Designing a minibinder against Mini-ribonuclease 3

The target, Mini-ribonuclease 3 from Thermotogae: MSEFNNLGKLFESKIKDLREVPVDTFAYIGDAVINLYFINYIIDTGRKKAGKLHNESKNYVSAKAQAKIVDNILNSFNEEEKNIYKRGLNSKGAKKRGNDLEYRKATAFETVIGYLFLKKDYSRLNEILESSKNVLGERK

The starting binder, 85 residues long: MTVYEQLLALYEEMIREFERVDGDLFLEGERAINEFNAIAVEFFDIVEAAGGPNEVDPEVNGRYLARALDVYDRFLDVLERAARQ

Here is the predicted structure of the unmutated complex.
């Protein structure tokens, strides 16, 4: 069994039916997944102290950065992902800041990421995260 | 009702109604929402600089409302076409 499959078991959830998962829960875990992915990418350069690492991570995981990602990759989402995105856009969590479309789009993006993670569609999740990295113009 | 309040109400309606937009119309609807938001953000910066929504020059209010309504009308066209699918 590959090291990838063992890593997947490390993060395996007890959730059996994704239809029972609230949209805000998808966004919550999606935020964690996005942070882990980009922090891991940043440390691969080997050049950062912890304080500078935090500041640099904002360039990748901020609402502004995630909204920019959405603007560039939304057309590549399949119908299932688009539906999850729209649900995230209208979620209670997304509405926290009223008329802040960047925040809403970021929350909707996190919702899609969290959905794919809990669905265990790691291949698709990786595709989207790699595209996100490329949009932000940092190391490929 | 101020133009500020009108733009907020239209924005919320657009986001809510967007759930009814699928397929090829999805991207067109999303672009209209983005364009509306760009106009709204510009206007909200003006509101802040003026000291509040009641302090904005009526001519500026009118210009931004007209721009926002133009985009909103395009979104309504997307909704109408989506309903015919």
């Amino acid at each position: 069994m590959s090291e990838f499959n063992n890593l997947g078991k490390l993060f395996e959830s007890k959730i059996k039916d994704l239809r029972e998962v609230p949209v805000d829960t998808f966004a919550y875990i999606g935020d964690a997944v996005i942070n882990l992915y980009f922090i891991n990418y940043i440390i691969d350069t080997g050049r950062k102290k912890a304080g500078k690492l935090h500041n640099e991570s904002k360039n990748y995981v901020s609402a502004k950065a995630q909204a920019k990602i959405v603007d560039n990759i939304l057309n590549s989402f399949n119908e299932e992902e688009k539906n999850i995105y729209k649900r995230g856009l209208n979620s209670k969590g997304a509405k926290k800041r009223g008329n802040d479309l960047e925040y809403r789009k970021a929350t909707a993006f996190e919702t899609v990421i969290g959905y794919l993670f809990l669905k265990k569609d790691y291949s698709r999740l990786n595709e989207i995260l790699e595209s996100s990295k490329n949009v932000l113009g940092e190391r490929k | 009702m101020t133009v500020y309040e009108q733009l907020l109400a239209l924005y919320e309606e657009m986001i809510r109604e967007f759930e009814r937009v699928d397929g090829d119309l999805f991207l067109e609807g999303e672009r209209a929402i983005n364009e509306f938001n760009a106009i709204a953000v510009e206007f909200f910066d003006i509101v802040e600089a003026a000291g509040g929504p009641n302090e904005v020059d009526p001519e500026v209010n009118g210009r931004y409302l007209a721009r926002a309504l133009d985009v909103y009308d395009r979104f309504l066209d997307v909704l109408e076409r989506a309903a015919r699918q």

The site is a mostly helical stretch of the target, roughly D71 to K105. It mixes leucines (L74, L89, L101) with basic residues (K82, K86, R104, K105) and asparagines (N75, N90, N99). The binder meets it with helix 1, helix 2 and the loop between them. Every structure and binding outcome here is computed, not measured.

1. If the starting design acquires I15D and N37L, which way is binding predicted to move? Downward. In helix 1, I15 rests against target L89 and makes a backbone hydrogen bond with target N90; in helix 2, N37 meets target L101. The variant cannot be placed reliably. A charge beside a leucine is a plausible cost, but this round does not separate the two swaps.

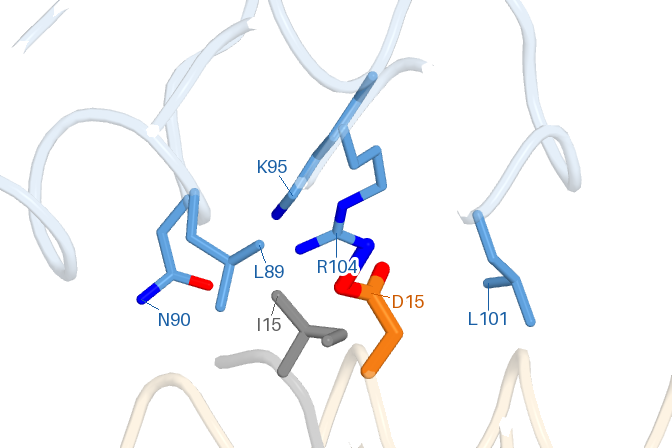
I15D near target L89, N90, K95, L101 and R104, with the old side chain gray, the new one orange and target residues blue. In every panel, a dashed line is a polar contact in that particular model; the discussion ignores those that don't recur across predictions.

2. In the model, do Y11Q, E19L, F26Q and N34W tighten or loosen the complex? They loosen it. Y11 originally lies against target N99, L101 and R104, and F26 against target L74, K82, Y85 and K86. E19 and N34 hydrogen-bond to target N90 and K105, respectively. No dependable arrangement emerges afterward, perhaps because two aromatic rings are gone, though any of the swaps could contribute.

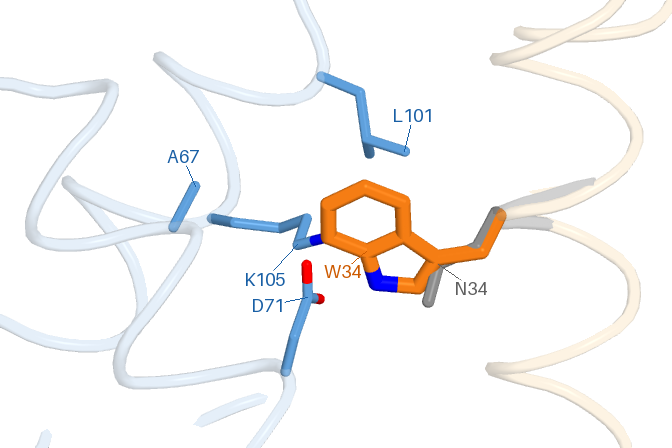
N34W, overlaid on the earlier pose, with target D71, L101 and K105.

3. Is the F26V variant expected to out-bind the starting design? No, it falls short, and its placement is uncertain. Valine keeps this helix 2 position hydrophobic, but is probably too short to span target L74, K82, Y85 and K86 as the ring does.

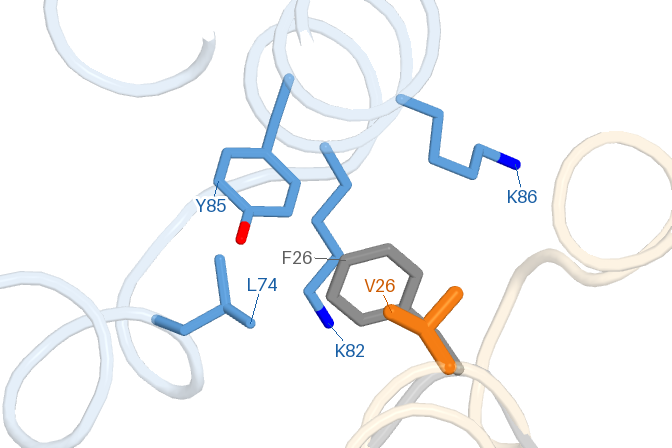
F26V, overlaid on the earlier pose, with target L74, K82, Y85 and K86.

4. With F18E, where does predicted binding go? Down. F18, in helix 1, leans on target K86 and L89, and the variant has no clear fit. Glutamate could in principle pair with the lysine, but covering its hydrocarbon stem and the nearby leucine seems to matter more.

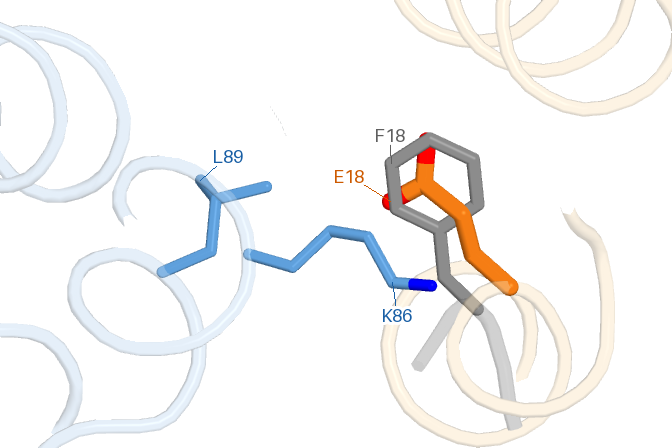
F18E with target K86 and L89.

5. Does I33F tighten or loosen the modelled complex? It loosens it, so the starting design remains the best design so far. I33, in helix 2, only grazes target L101, and the new contacts are unresolved. A rigid, larger ring may not fit here.

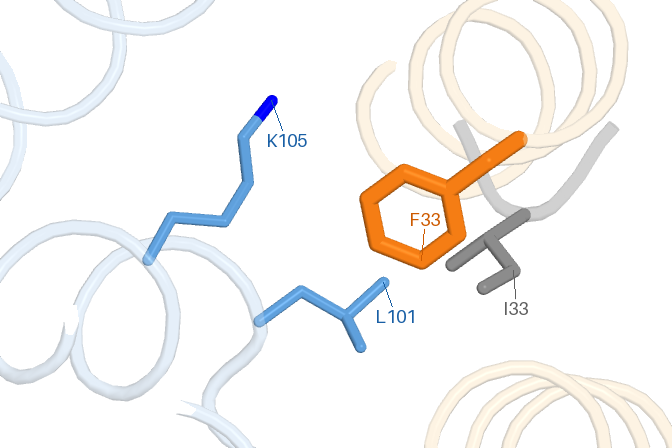
I33F with target L101 and K105.

6. Can the R16E variant out-bind the best design so far in the model? Yes, and the swap is kept. In helix 1, R16 just brushes target N90, while E16 brushes target N90 and K95. Such light contacts explain little, but a negative charge may suit this basic surface better than a positive one.

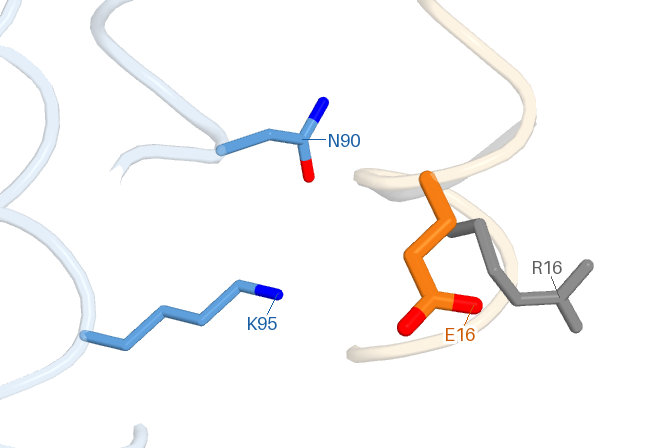
R16E with target N90 and K95.

7. If the best design so far acquires E12K, I15Y, E19W and D22N, which way does predicted binding move? Sharply downward. Beforehand, E12 forms salt bridges with target K95 and R104, and loop residue D22 with target K86. I15 and E19 together cover target K86, L89, N90 and R104. The variant finds no convincing position; lost charge pairs and crowding by large rings are both possible causes.

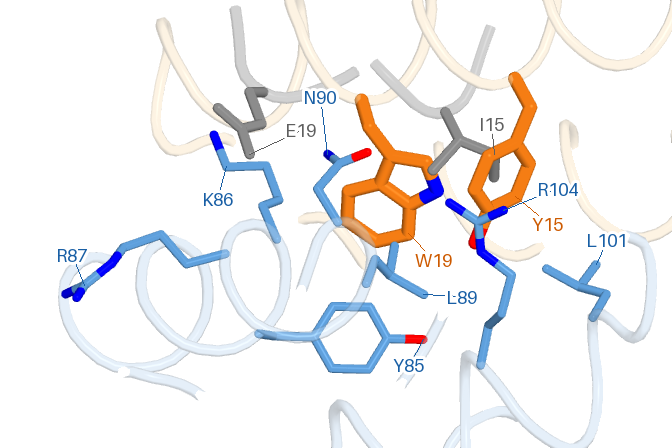
I15Y and E19W, overlaid on the earlier pose, with target K86, L89, N90 and R104.

8. In the model, does F26W tighten or loosen the complex? It loosens it greatly. F26 nestles among target L74, K82 and K86, whereas the tryptophan variant cannot be placed with confidence. Since smaller valine also loses, this spot appears to prefer phenylalanine's size and shape.

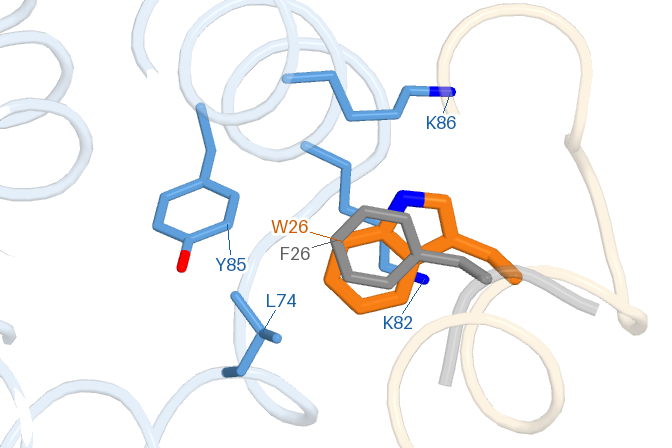
F26W with target L74, K82, Y85 and K86.

9. Is a variant with I15N, E16S, L27D and F44W predicted to out-bind the best design so far? No, it falls far short. I15 lies against target L89 and R104, E16 skims target N90 and K95, L27 meets target L74 and N75, and F44 touches target N99. Their replacements' contacts are uncertain. A polar residue at 15 again accompanies a loss, but again other swaps may be responsible.

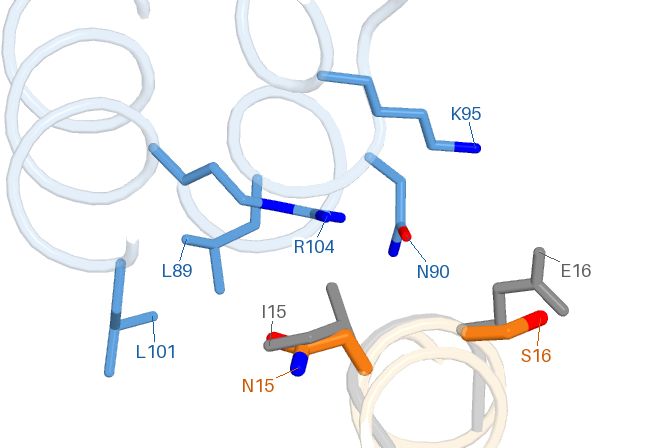
I15N and E16S, overlaid on the earlier pose, with target L89, N90, K95 and R104.

10. Given Q6R and L27N, which way is binding expected to move? Upward, and both swaps carry forward. In helix 2, L27's packing against target L74 and N75 gives way to a hydrogen bond from N27 to target N75. Position 6 has no lasting contact before or after. The pairing of two amides is thus the likelier explanation, although neither swap is tested alone.

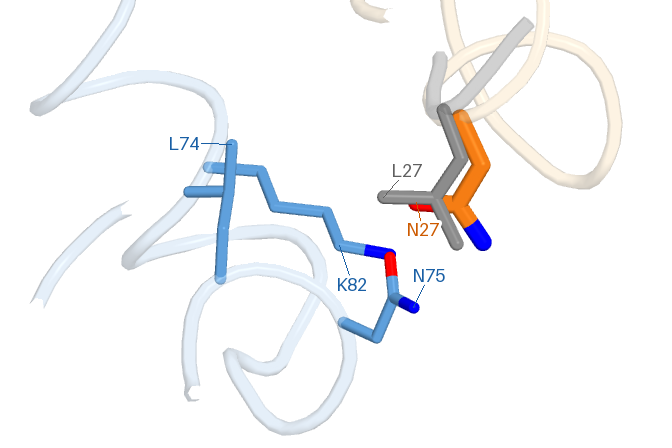
L27N with target L74, N75 and K82.

11. Do E30M and A40R, both in helix 2, tighten or loosen the computed complex? They tighten it, and both stay. E30 touches target L74 and pairs with target K105, but sits near the like charge of target D71. M30 keeps the leucine contact with neither charge interaction. Where A40 has no regular partner, R40 hydrogen-bonds to the backbone of target N99. Reduced repulsion, the new bond or both may outweigh the lost salt bridges, which include binder E12's with target K95.

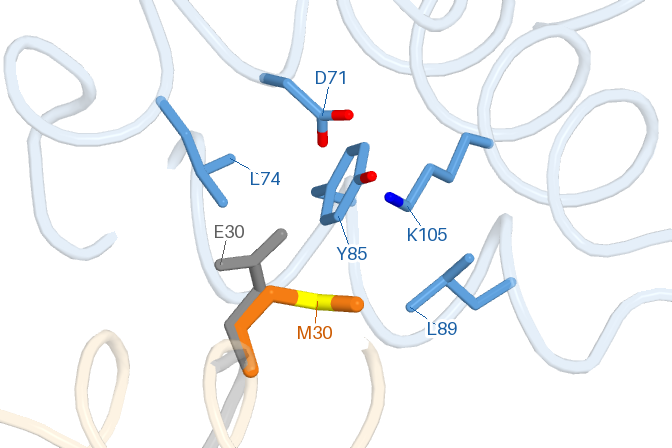
E30M with target D71, L74 and K105.

12. Can E19L alone out-bind the best design so far in the prediction? Yes, it can, and it is kept. L19 gives up glutamate's hydrogen bond to target N90, but retains the backbone bond to target K86 and the packing against both, and also reaches target R87. Leucine probably suits the hydrocarbon stems of these basic residues. The same swap appears in round 2, so a losing group can contain a useful change.

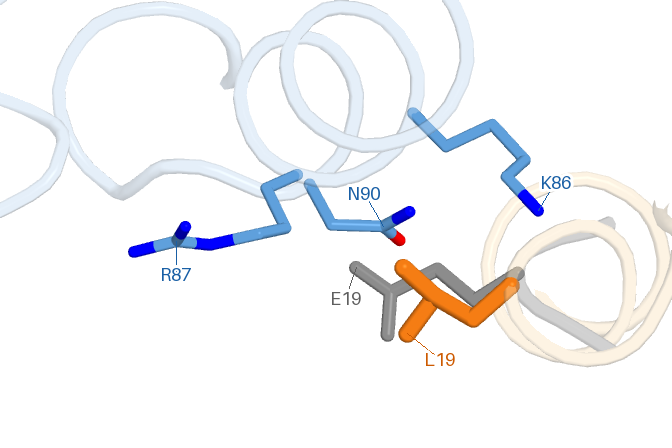
E19L with target K86, R87 and N90.

13. If the best design so far takes on L7I, N34D, A38R and Y64F, where does predicted binding go? Up, and all four are retained. N34's hydrogen bond to target K105 becomes a salt bridge from D34, despite the like charge of target D71 nearby. The other three positions make no consistent target contact. Meanwhile, binder L8 and Y11 leave target N99: L8 meets target K96, and Y11 packs against and hydrogen-bonds to target D100. The salt bridge may help, but no single swap can be credited.

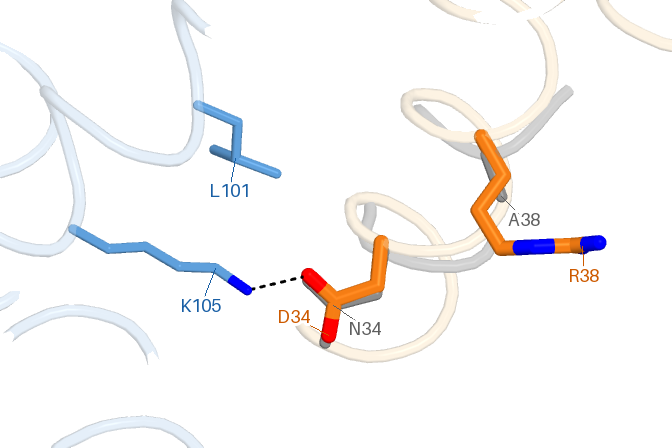
N34D and A38R with target L101 and K105.

14. Does I33K tighten or loosen the complex in the model? It loosens it severely. By now I33 sits against target L101, and the lysine variant has no trustworthy fit. Together with I33F, this suggests a need for a compact hydrophobic side chain.

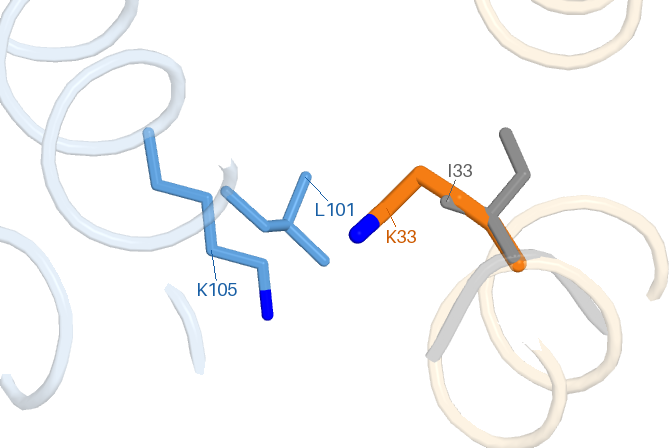
I33K, overlaid on the earlier pose, with target L101 and K105.

15. Is the F18D variant expected to out-bind the best design so far? No, it trails by a wide margin. F18 still covers target K86 and L89, while aspartate leaves the binding arrangement unsettled. As with F18E, an acid apparently cannot replace the ring's nonpolar surface.

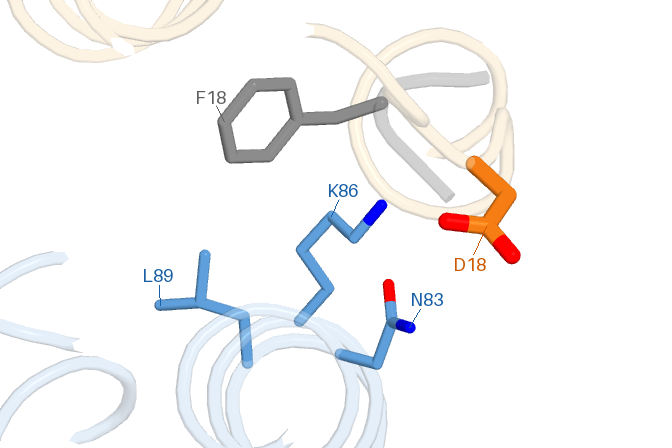
F18D, overlaid on the earlier pose, with target N83, K86 and L89.

16. With E12R and E16Q, which way does computed binding move? Steeply downward, so neither is kept. E12 and E16 only graze target K95 and N90, respectively, and the variant cannot be positioned reliably, so direct contacts do not explain the drop. Making helix 1 more positive may spoil longer-range attraction to the basic site.

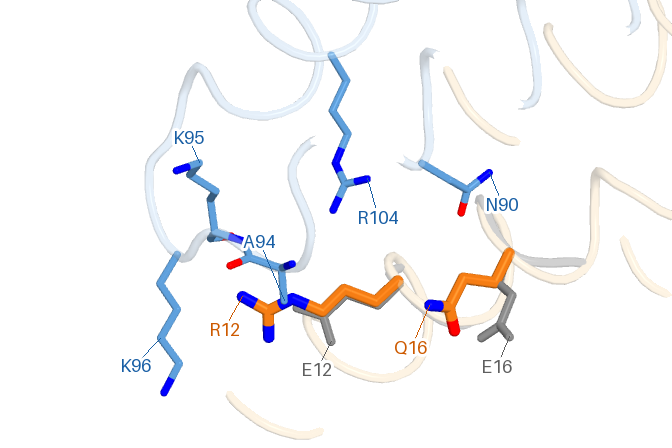
E12R and E16Q, overlaid on the earlier pose, with target N90, K95, K96 and R104.

The overall best design comes from round 13 and carries Q6R, L7I, R16E, E19L, L27N, E30M, N34D, A38R, A40R and Y64F. It is predicted to bind far better than the start, with a confidently modelled interface.

Its sequence: MTVYERILALYEEMIEEFLRVDGDLFNEGMRAIDEFNRIRVEFFDIVEAAGGPNEVDPEVNGRFLARALDVYDRFLDVLERAARQ

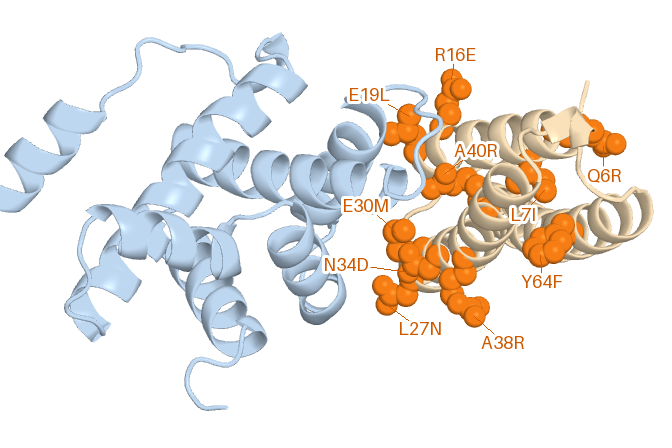
The whole final complex, with the target pale blue, the binder pale orange and side chains that differ from the start as orange spheres.

The predictions favor a binder with a closely fitted hydrophobic face: I15 on target L89 and R104, F18 on target K86 and L89, L19 across target K86, R87 and N90, F26 among target L74, K82 and K86, and I33 on target L101. Single swaps support the choices at 18, 19, 26 and 33; the case for I15 rests on grouped swaps.

Around that face, they favor glutamate at binder position 16, and probably at 12. Grouped swaps also point to an amide at 27 for target N75, methionine at 30 for target L74, an acid at 34 for target K105, and arginine at 40, which ends up bonding to the backbone of target R97 and G98. Binder Y11 adds hydrogen bonds to target D100 and the backbone of target L101.

The predictions argue against acids at binder position 18, smaller or larger replacements for F26, and a ring or positive charge at 33. Less certainly, they also disfavor polar residues at 15 and positive charge at 12.